# Reading a nanobody interface with an SmpA/OmlA domain protein

The target is a lipoprotein SmpA/OmlA domain-containing protein from Gammaproteobacteria. Its site spans several strands and nearby loops, mixing aromatic, aliphatic and charged side chains.

Target sequence: MKTVIAIICSLFVYQSAYANDASISDRVTALENRISELEDQLRDSIGKNRWKDDVLWQRVKKDMTSRSIKSLLGKPGRIEESIFTTWYYHPTSKLYAFVWFDEDKVLGWKGPE

Starting nanobody: QVQLQESGGGLVQAGGSLRLSCAASGITIKDNNMAWYRQTPGKQRERIAIITFQGNTSYVDSVKGRFTISRDDAKNTMYLQMNSLIPEDTAVYYCNLIVLSGGSFIQFWGRGTQVTVSS

A model of the two together, with the target as the first chain:
């Protein structure tokens, strides 16, 4: 009688601990995924605002690559391919906040105003 | 009316120099980009040098170190100094004005000037 009760109690504790561990593991995974999503959203938001900082435009130099410009100013809002590859950062104006590339090298730019 | 007039072409011996000029009228070059193109018979016109309104320049490898593009906004004129000329530089040279208007580039072209480099 006592041995059967001890086995049942051990199985119940084991089953309860296992179920609790599985629930915790699923919850940890969900939280990690959500943290990753929030980190991506924050990184995207910060990147979307870099071009508004005129101090960063002072670091733009002739012959920088598009990779370097993306790291410095973030992703452009619009890209047009013509005589140059033009990266536009201003949502409505094409007179400010742009970078011109010739063969993936910065040729000209103008900051926000 | 926008007009571009090239001058300074002609016949020159290999190793010699020429200076091409492009005078613009009907528009100021001050806020605009400009370029030199050249074309040989049977080939597409190629851009060999460009200068932005900010004064930044770019050249194709075949002319780098030998040709210098410049601008004088007060005279509304662009130049191409061509040094160490070789027979392969023989072409018609075209002036190109590049205007950013309404978010699009509009190009104007000169009639071209012949450059002939004799061996």
């Amino acid at each position: 009688m006592k041995t059967v009760i001890a086995i049942i109690c051990s199985l119940f504790v084991y089953q309860s601990a296992y179920a609790n561990d599985a629930s915790i593991s699923d919850r940890v995974t969900a939280l990690e995924n959500r943290i990753s999503e929030l980190e991506d959203q924050l990184r995207d938001s910060i990147g979307k605002n870099r071009w508004k900082d005129d101090v960063l435009w002072q670091r733009v130099k002739k012959d920088m690559t598009s990779r370097s410009i993306k790291s410095l100013l973030g992703k452009p809002g619009r890209i047009e391919e013509s005589i140059f590859t033009t990266w536009y950062y201003h949502p409505t104006s094409k007179l400010y906040a742009f970078v011109w590339f010739d063969e993936d090298k910065v040729l000209g730019w103008k900051g926000p105003e | 009316q926008v007009q571009l007039q090239e001058s300074g072409g002609g016949l020159v011996q290999a190793g010699g120099s020429l200076r091409l000029s492009c005078a613009a009228s009907g528009i100021t070059i001050k806020d605009n980009n400009m370029a030199w193109y050249r074309q040989t018979p049977g080939k597409q016109r190629e851009r060999i040098a460009i200068i932005t309104f900010q004064g930044n320049t770019s050249y194709v490898d075949s002319v780098k170190g030998r040709f210098t593009i410049s601008r004088d906004d007060a005279k509304n004129t662009m130049y191409l100094q061509m040094n160490s000329l070789i027979p392969e530089d023989t072409a018609v040279y075209y002036c190109n004005l590049i205007v950013l208007s309404g978010g699009s580039f509009i190009q104007f072209w000169g009639r071209g000037t012949q450059v002939t480099v004799s061996s």

Nothing here has been measured: all structures and effects on binding are computed predictions. Residues are numbered sequentially along each chain, not by an antibody scheme. Each design is built on and compared with the template, the best design so far.

## CDR2 and neighbouring CDR1

Does Thr52Asp favour predicted binding or disfavour it? It disfavours it. In CDR2, Thr52 rests against target Leu107, whereas the aspartate design cannot be placed reliably. A charge is probably costly beside that hydrophobic side chain.

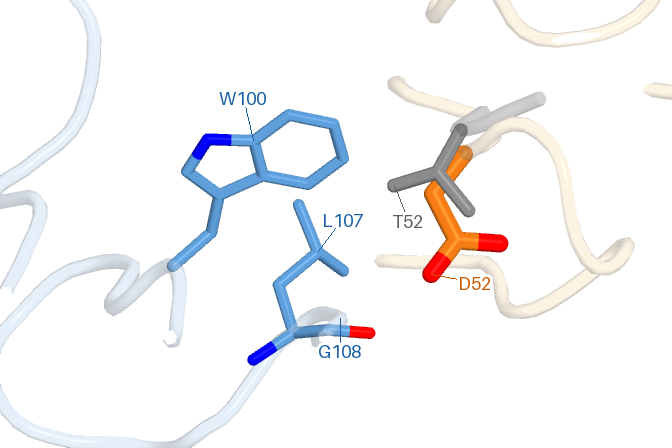
Thr52Asp, with the old side chain in gray, the new one in orange, and target Trp100, Leu107 and Gly108 in blue. Dashes in these pictures mark polar contacts in a single prediction; the text goes by what most predictions agree on, which may be fewer bonds.

Is Gln54Lys expected to improve binding, or is it a liability? It's a liability. Gln54 in CDR2 hydrogen-bonds to the backbone of target Trp109, and lysine leaves the complex uncertain. This spot may offer little to offset a positive charge.

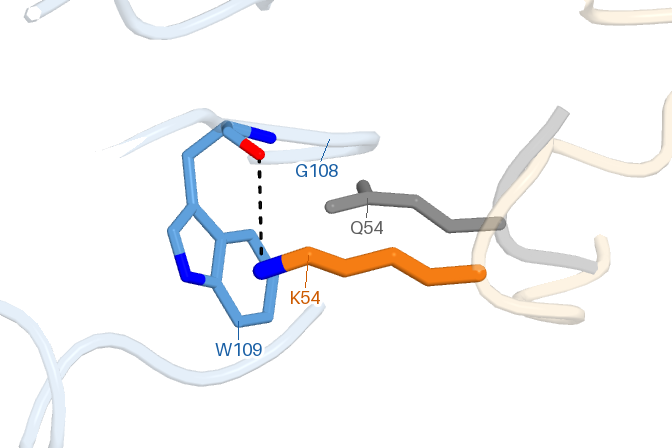
Gln54Lys beside target Gly108 and Trp109.

How does Asn33Leu + Asn56Leu fare against the template in the model? About equally, so the template stays. In CDR1, Leu33 touches target Phe84 and Trp100, as asparagine does. In CDR2, Leu56 stays against target Lys62 but trades a hydrogen bond to the Leu107 backbone for contact with Trp109, perhaps an even exchange.

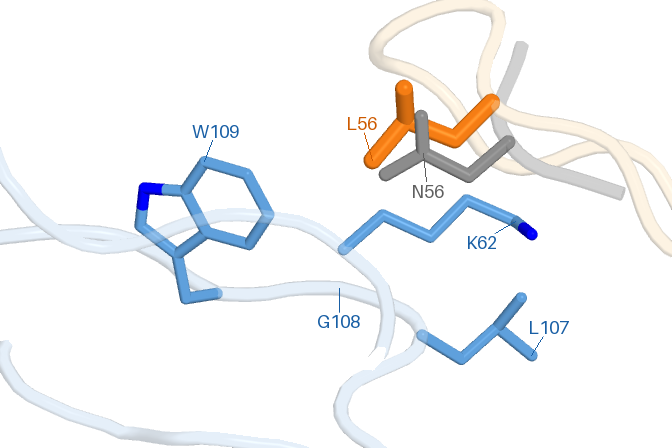
Asn56Leu with target Lys62, Leu107 and Trp109.

Does Ser58Gly help or hinder predicted binding? It hinders it. Ser58 in CDR2 hydrogen-bonds to target Asp102, and the glycine design has no dependable placement. Losing the hydroxyl, or loosening the backbone, could be responsible.

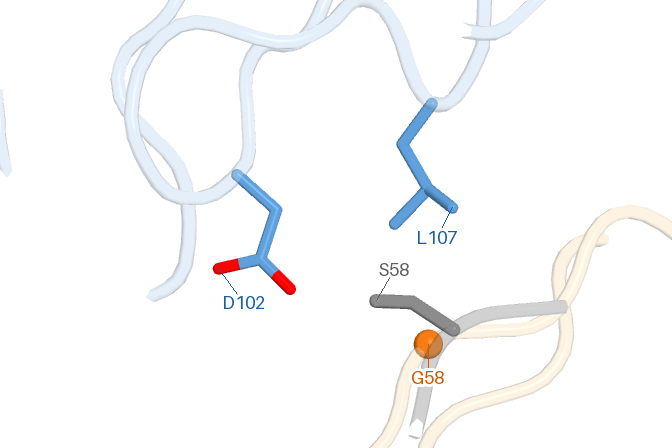
Ser58Gly near target Asp102 and Leu107.

Is Gln54Met an improvement or a liability? It improves predicted binding and joins the template. The hydrogen bond to the target's Trp109 backbone gives way to packing against Gly108 and Trp109, while binder Leu100 gains contact with target Leu95. A flexible, nonpolar side chain seems to suit this stretch better than an amide or a charge.

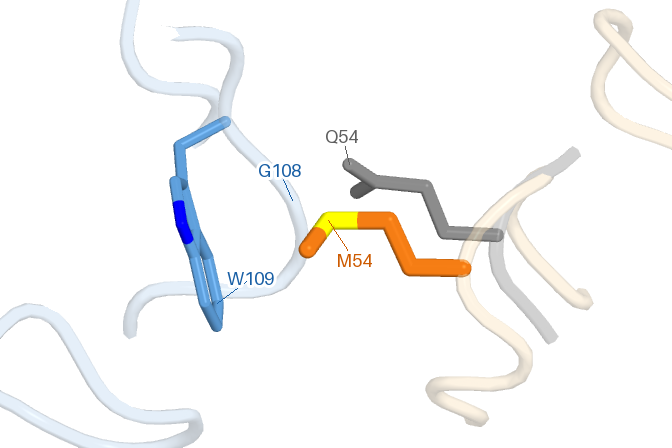
Gln54Met beside target Gly108 and Trp109.

How does Asn56Asp compare with the template? It is predicted to fare far worse. Binder Asn56 lies against target Lys62 and Leu107 and hydrogen-bonds to the latter's backbone; with aspartate, no convincing complex emerges. Despite the nearby lysine, a carboxylate may be poorly accommodated so close to the target's backbone.

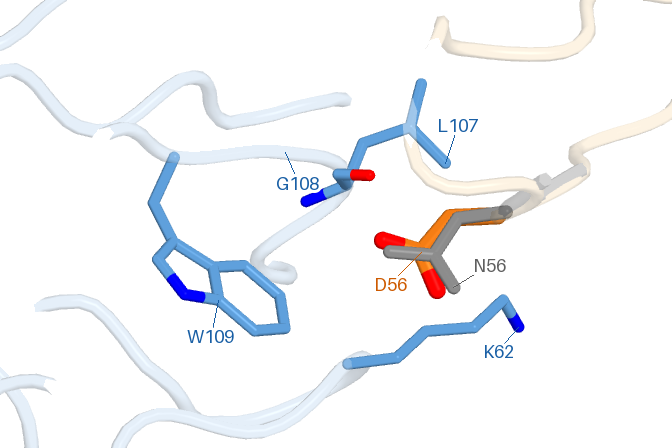
Asn56Asp, laid onto the earlier design's pose, with target Lys62, Leu107 and Trp109.

## Across the three CDRs

Does Asn33Ile + Ser58Lys favour modelled binding or disfavour it? Neither, it seems, and the pair is not kept. Binder Ile33 retains contact with target Phe84 and Trp100. Lys58 swaps serine's contacts for salt bridges to target Asp102 and Glu103 and a hydrogen bond to the Asp102 backbone. Binder Ile98 also reaches target Phe84, but binder Asn56, Leu100 and Phe105 lose packing against target Leu107, Leu95 and Ile83, respectively. The gains and losses may cancel.

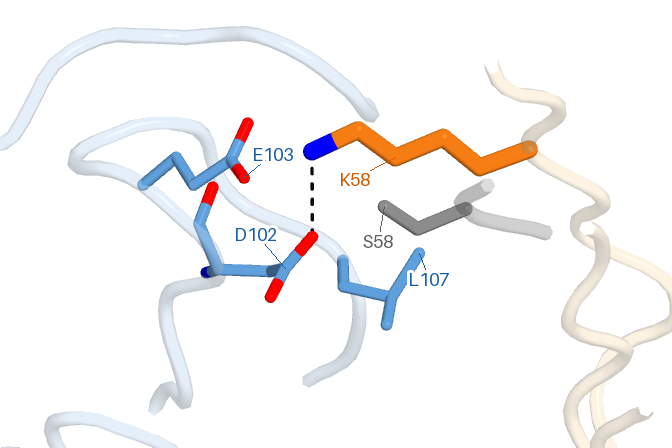
Ser58Lys with target Asp102, Glu103 and Leu107.

Does Phe105Leu improve predicted binding, or is it a drawback? It's a drawback. Phe105 in CDR3 sits against target Ile83, Phe84 and Trp100, whereas leucine only grazes Tyr88 and Trp100. Binder Leu100 shifts from target Leu95 to Trp100, and binder Met54 loses target Gly108. The broad ring probably covers this hydrophobic patch more fully.

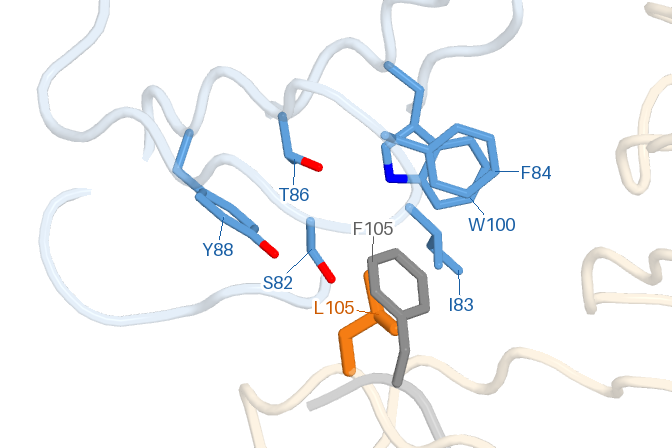
Phe105Leu among target Ile83, Phe84, Tyr88 and Trp100.

How does Asn56Arg fare in the prediction? Far worse than the template. Asparagine's fit against target Lys62 and Leu107 gives way to an uncertain arrangement. Arginine may be too long, and its charge may be repelled by that lysine.

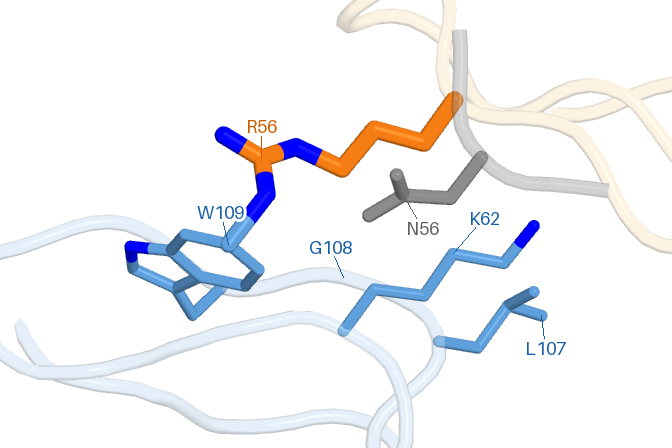
Asn56Arg near target Lys62, Leu107 and Trp109.

Does Asn56Thr strengthen or weaken computed binding? Apparently neither, so asparagine stays. Threonine preserves the contact with target Lys62 and the hydrogen bond to the Leu107 backbone, which may be enough. Its packing against Leu107 is lost, as are the contacts of binder Asn33, Ser58 and Leu100 with target Phe84, Asp102 and Leu95, respectively. The contacts do not explain why these losses cost so little.

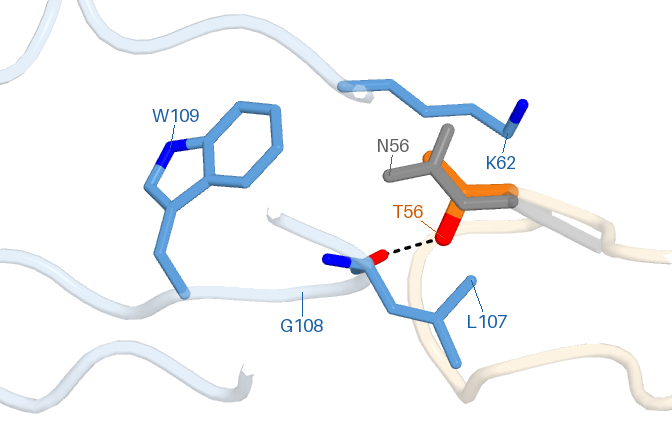
Asn56Thr beside target Lys62, Leu107 and Trp109.

Is Asn33Tyr + Asn56Thr an asset or a liability? It's a large predicted liability. The template's asparagines meet target Phe84 and Trp100 from CDR1, and Lys62 and Leu107 from CDR2, but this design finds no trustworthy fit. Since Asn56Thr alone is neutral, tyrosine is the likely cause, at least in this pairing. Its ring may crowd the target's aromatic residues.

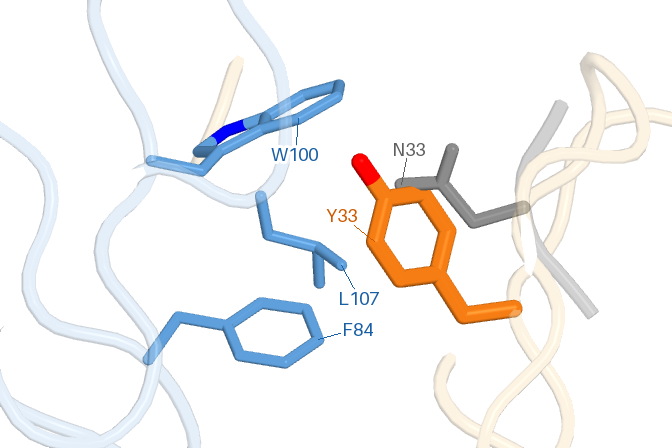
Asn33Tyr with target Phe84, Trp100 and Leu107.

How does Asn56Ala compare with the template? It fares far worse in the model. Where asparagine engages target Lys62 and Leu107, alanine leaves the placement in doubt and is probably too short. Taken together, the replacements at binder position 56 suggest a need for a medium-sized, uncharged side chain.

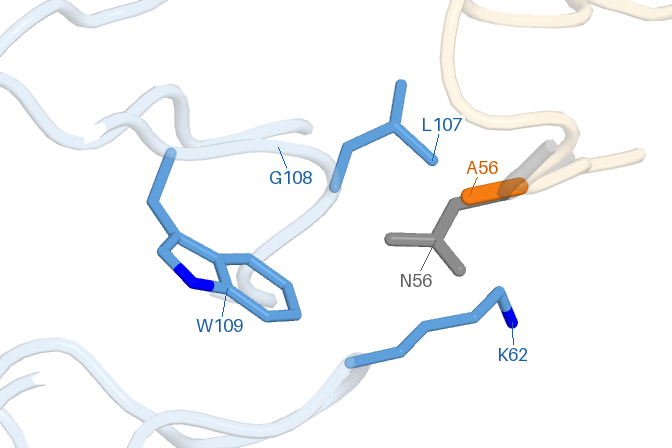
Asn56Ala near target Lys62, Leu107 and Trp109.

## Around the target's Phe84, Asp102 and Leu107

Does Ile50Thr favour predicted binding or disfavour it? It strongly disfavours it. Ile50 in CDR2 leans on target Phe84, and the threonine design cannot be positioned with confidence. A smaller, more polar side chain likely leaves that ring poorly covered.

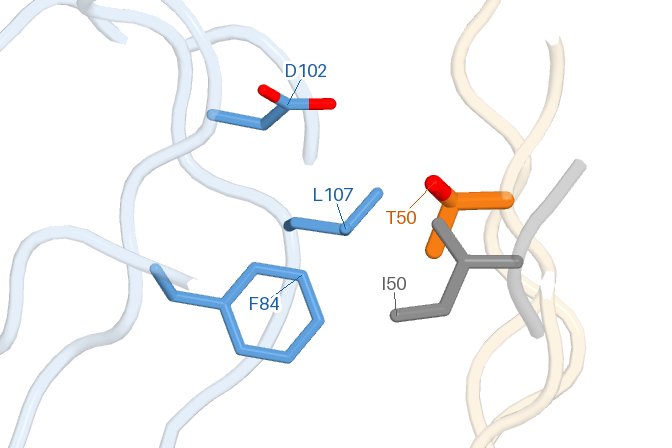
Ile50Thr with target Phe84, Asp102 and Leu107.

Is Ser58Asn + Leu100Asp expected to improve binding, or is it a liability? It improves binding in the model, and both replacements enter the template. Asn58 keeps serine's contacts with target Asp102 and Leu107 and adds a hydrogen bond to Lys62, as befits an amide that can both donate and accept. In CDR3, Asp100 touches target Trp100 instead of Leu95 and Phe98, while binder Asn33 loses target Phe84. Neither replacement can be credited alone.

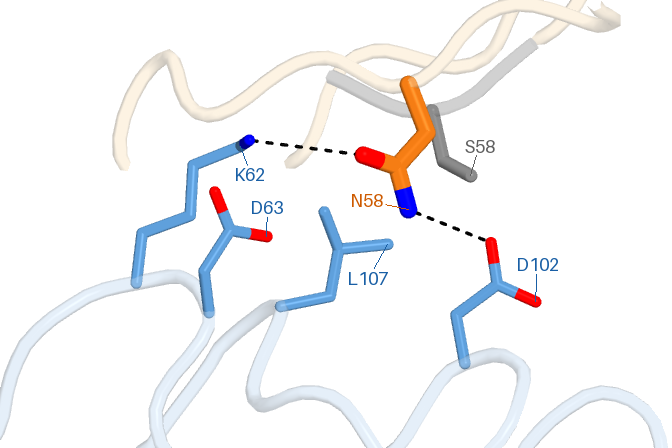
Ser58Asn among target Lys62, Asp63, Asp102 and Leu107.

How does Asn58Asp fare against this template? It is predicted to fare worse. The hydrogen bonds to target Lys62 and Asp102 and the contact with Leu107 disappear. The new carboxylate sits close to target Asp102, so repulsion is a likely explanation.

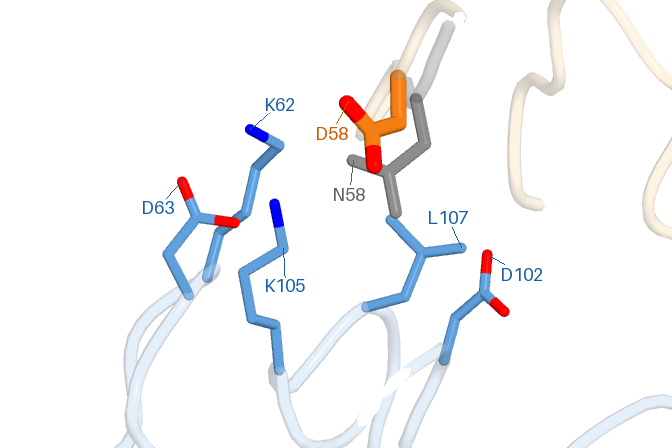
Asn58Asp with target Lys62, Asp102 and Leu107.

Does Thr52Val help or hinder computed binding? It helps greatly and is carried forward. Valine has a methyl in place of threonine's hydroxyl, keeping contact with target Leu107 and adding Trp100. Together with the aspartate result, this suggests that binder position 52 faces a hydrophobic surface.

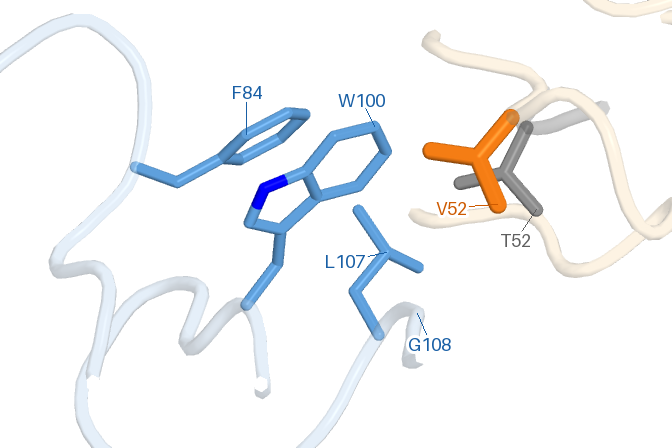
Thr52Val among target Phe84, Trp100 and Leu107.

Does Thr57Trp + Ile98Ala improve predicted binding, or is it a liability? It's a liability. Position 57 in CDR2 hydrogen-bonds through its backbone to target Lys62 with either side chain. In CDR3, Ile98 rests on target Ile83, which alanine scarcely reaches. That lost packing is a plausible cause, although the two replacements are not tested separately.

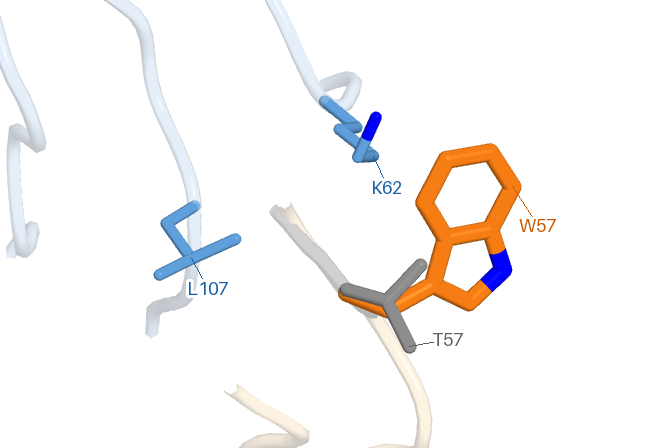
Thr57Trp beside target Lys62 and Leu107.

## The whole interface

The best design carries Thr52Val + Gln54Met + Ser58Asn + Leu100Asp. It is predicted to fare far better than the starting nanobody, and its interface is modelled with confidence.

Final sequence: QVQLQESGGGLVQAGGSLRLSCAASGITIKDNNMAWYRQTPGKQRERIAIIVFMGNTNYVDSVKGRFTISRDDAKNTMYLQMNSLIPEDTAVYYCNLIVDSGGSFIQFWGRGTQVTVSS

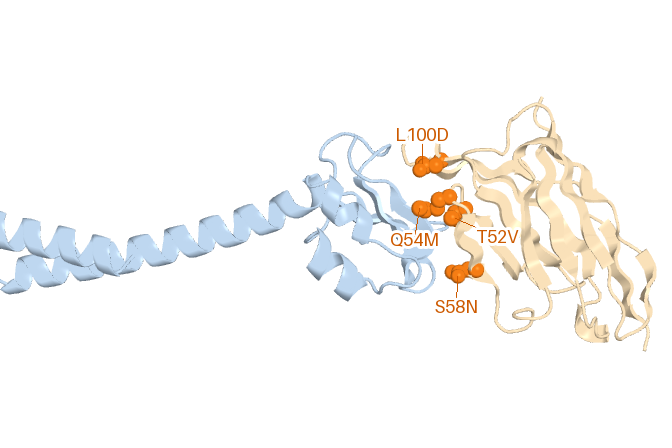
The final complex, with the target in pale blue, the binder in pale orange and side chains that differ from the start as orange spheres.

The predictions favour hydrophobic cover for target Ile83, Phe84, Trp100 and Leu107. The binder supplies it through aliphatic Ile50, Val52 and Ile98 and aromatic Phe53 and Phe105, with Met54 extending it to target Gly108 and Trp109.

Beside this patch, they favour a medium-sized, uncharged residue at binder position 56 and a hydrogen-bond donor at 58. The best design has Asn58, selected together with binder Asp100, linking target Lys62 and Asp102. Framework Arg47 keeps its salt bridge to target Asp102, and the backbone of binder Thr57 its bond to target Lys62.

On the binder, the predictions argue against aspartate at 52, 56 or 58, a positive charge at 54 or 56, and probably a bulky ring at 33. They also discourage trimming side chains to threonine at 50, alanine at 56, glycine at 58, leucine at 105 and possibly alanine at 98.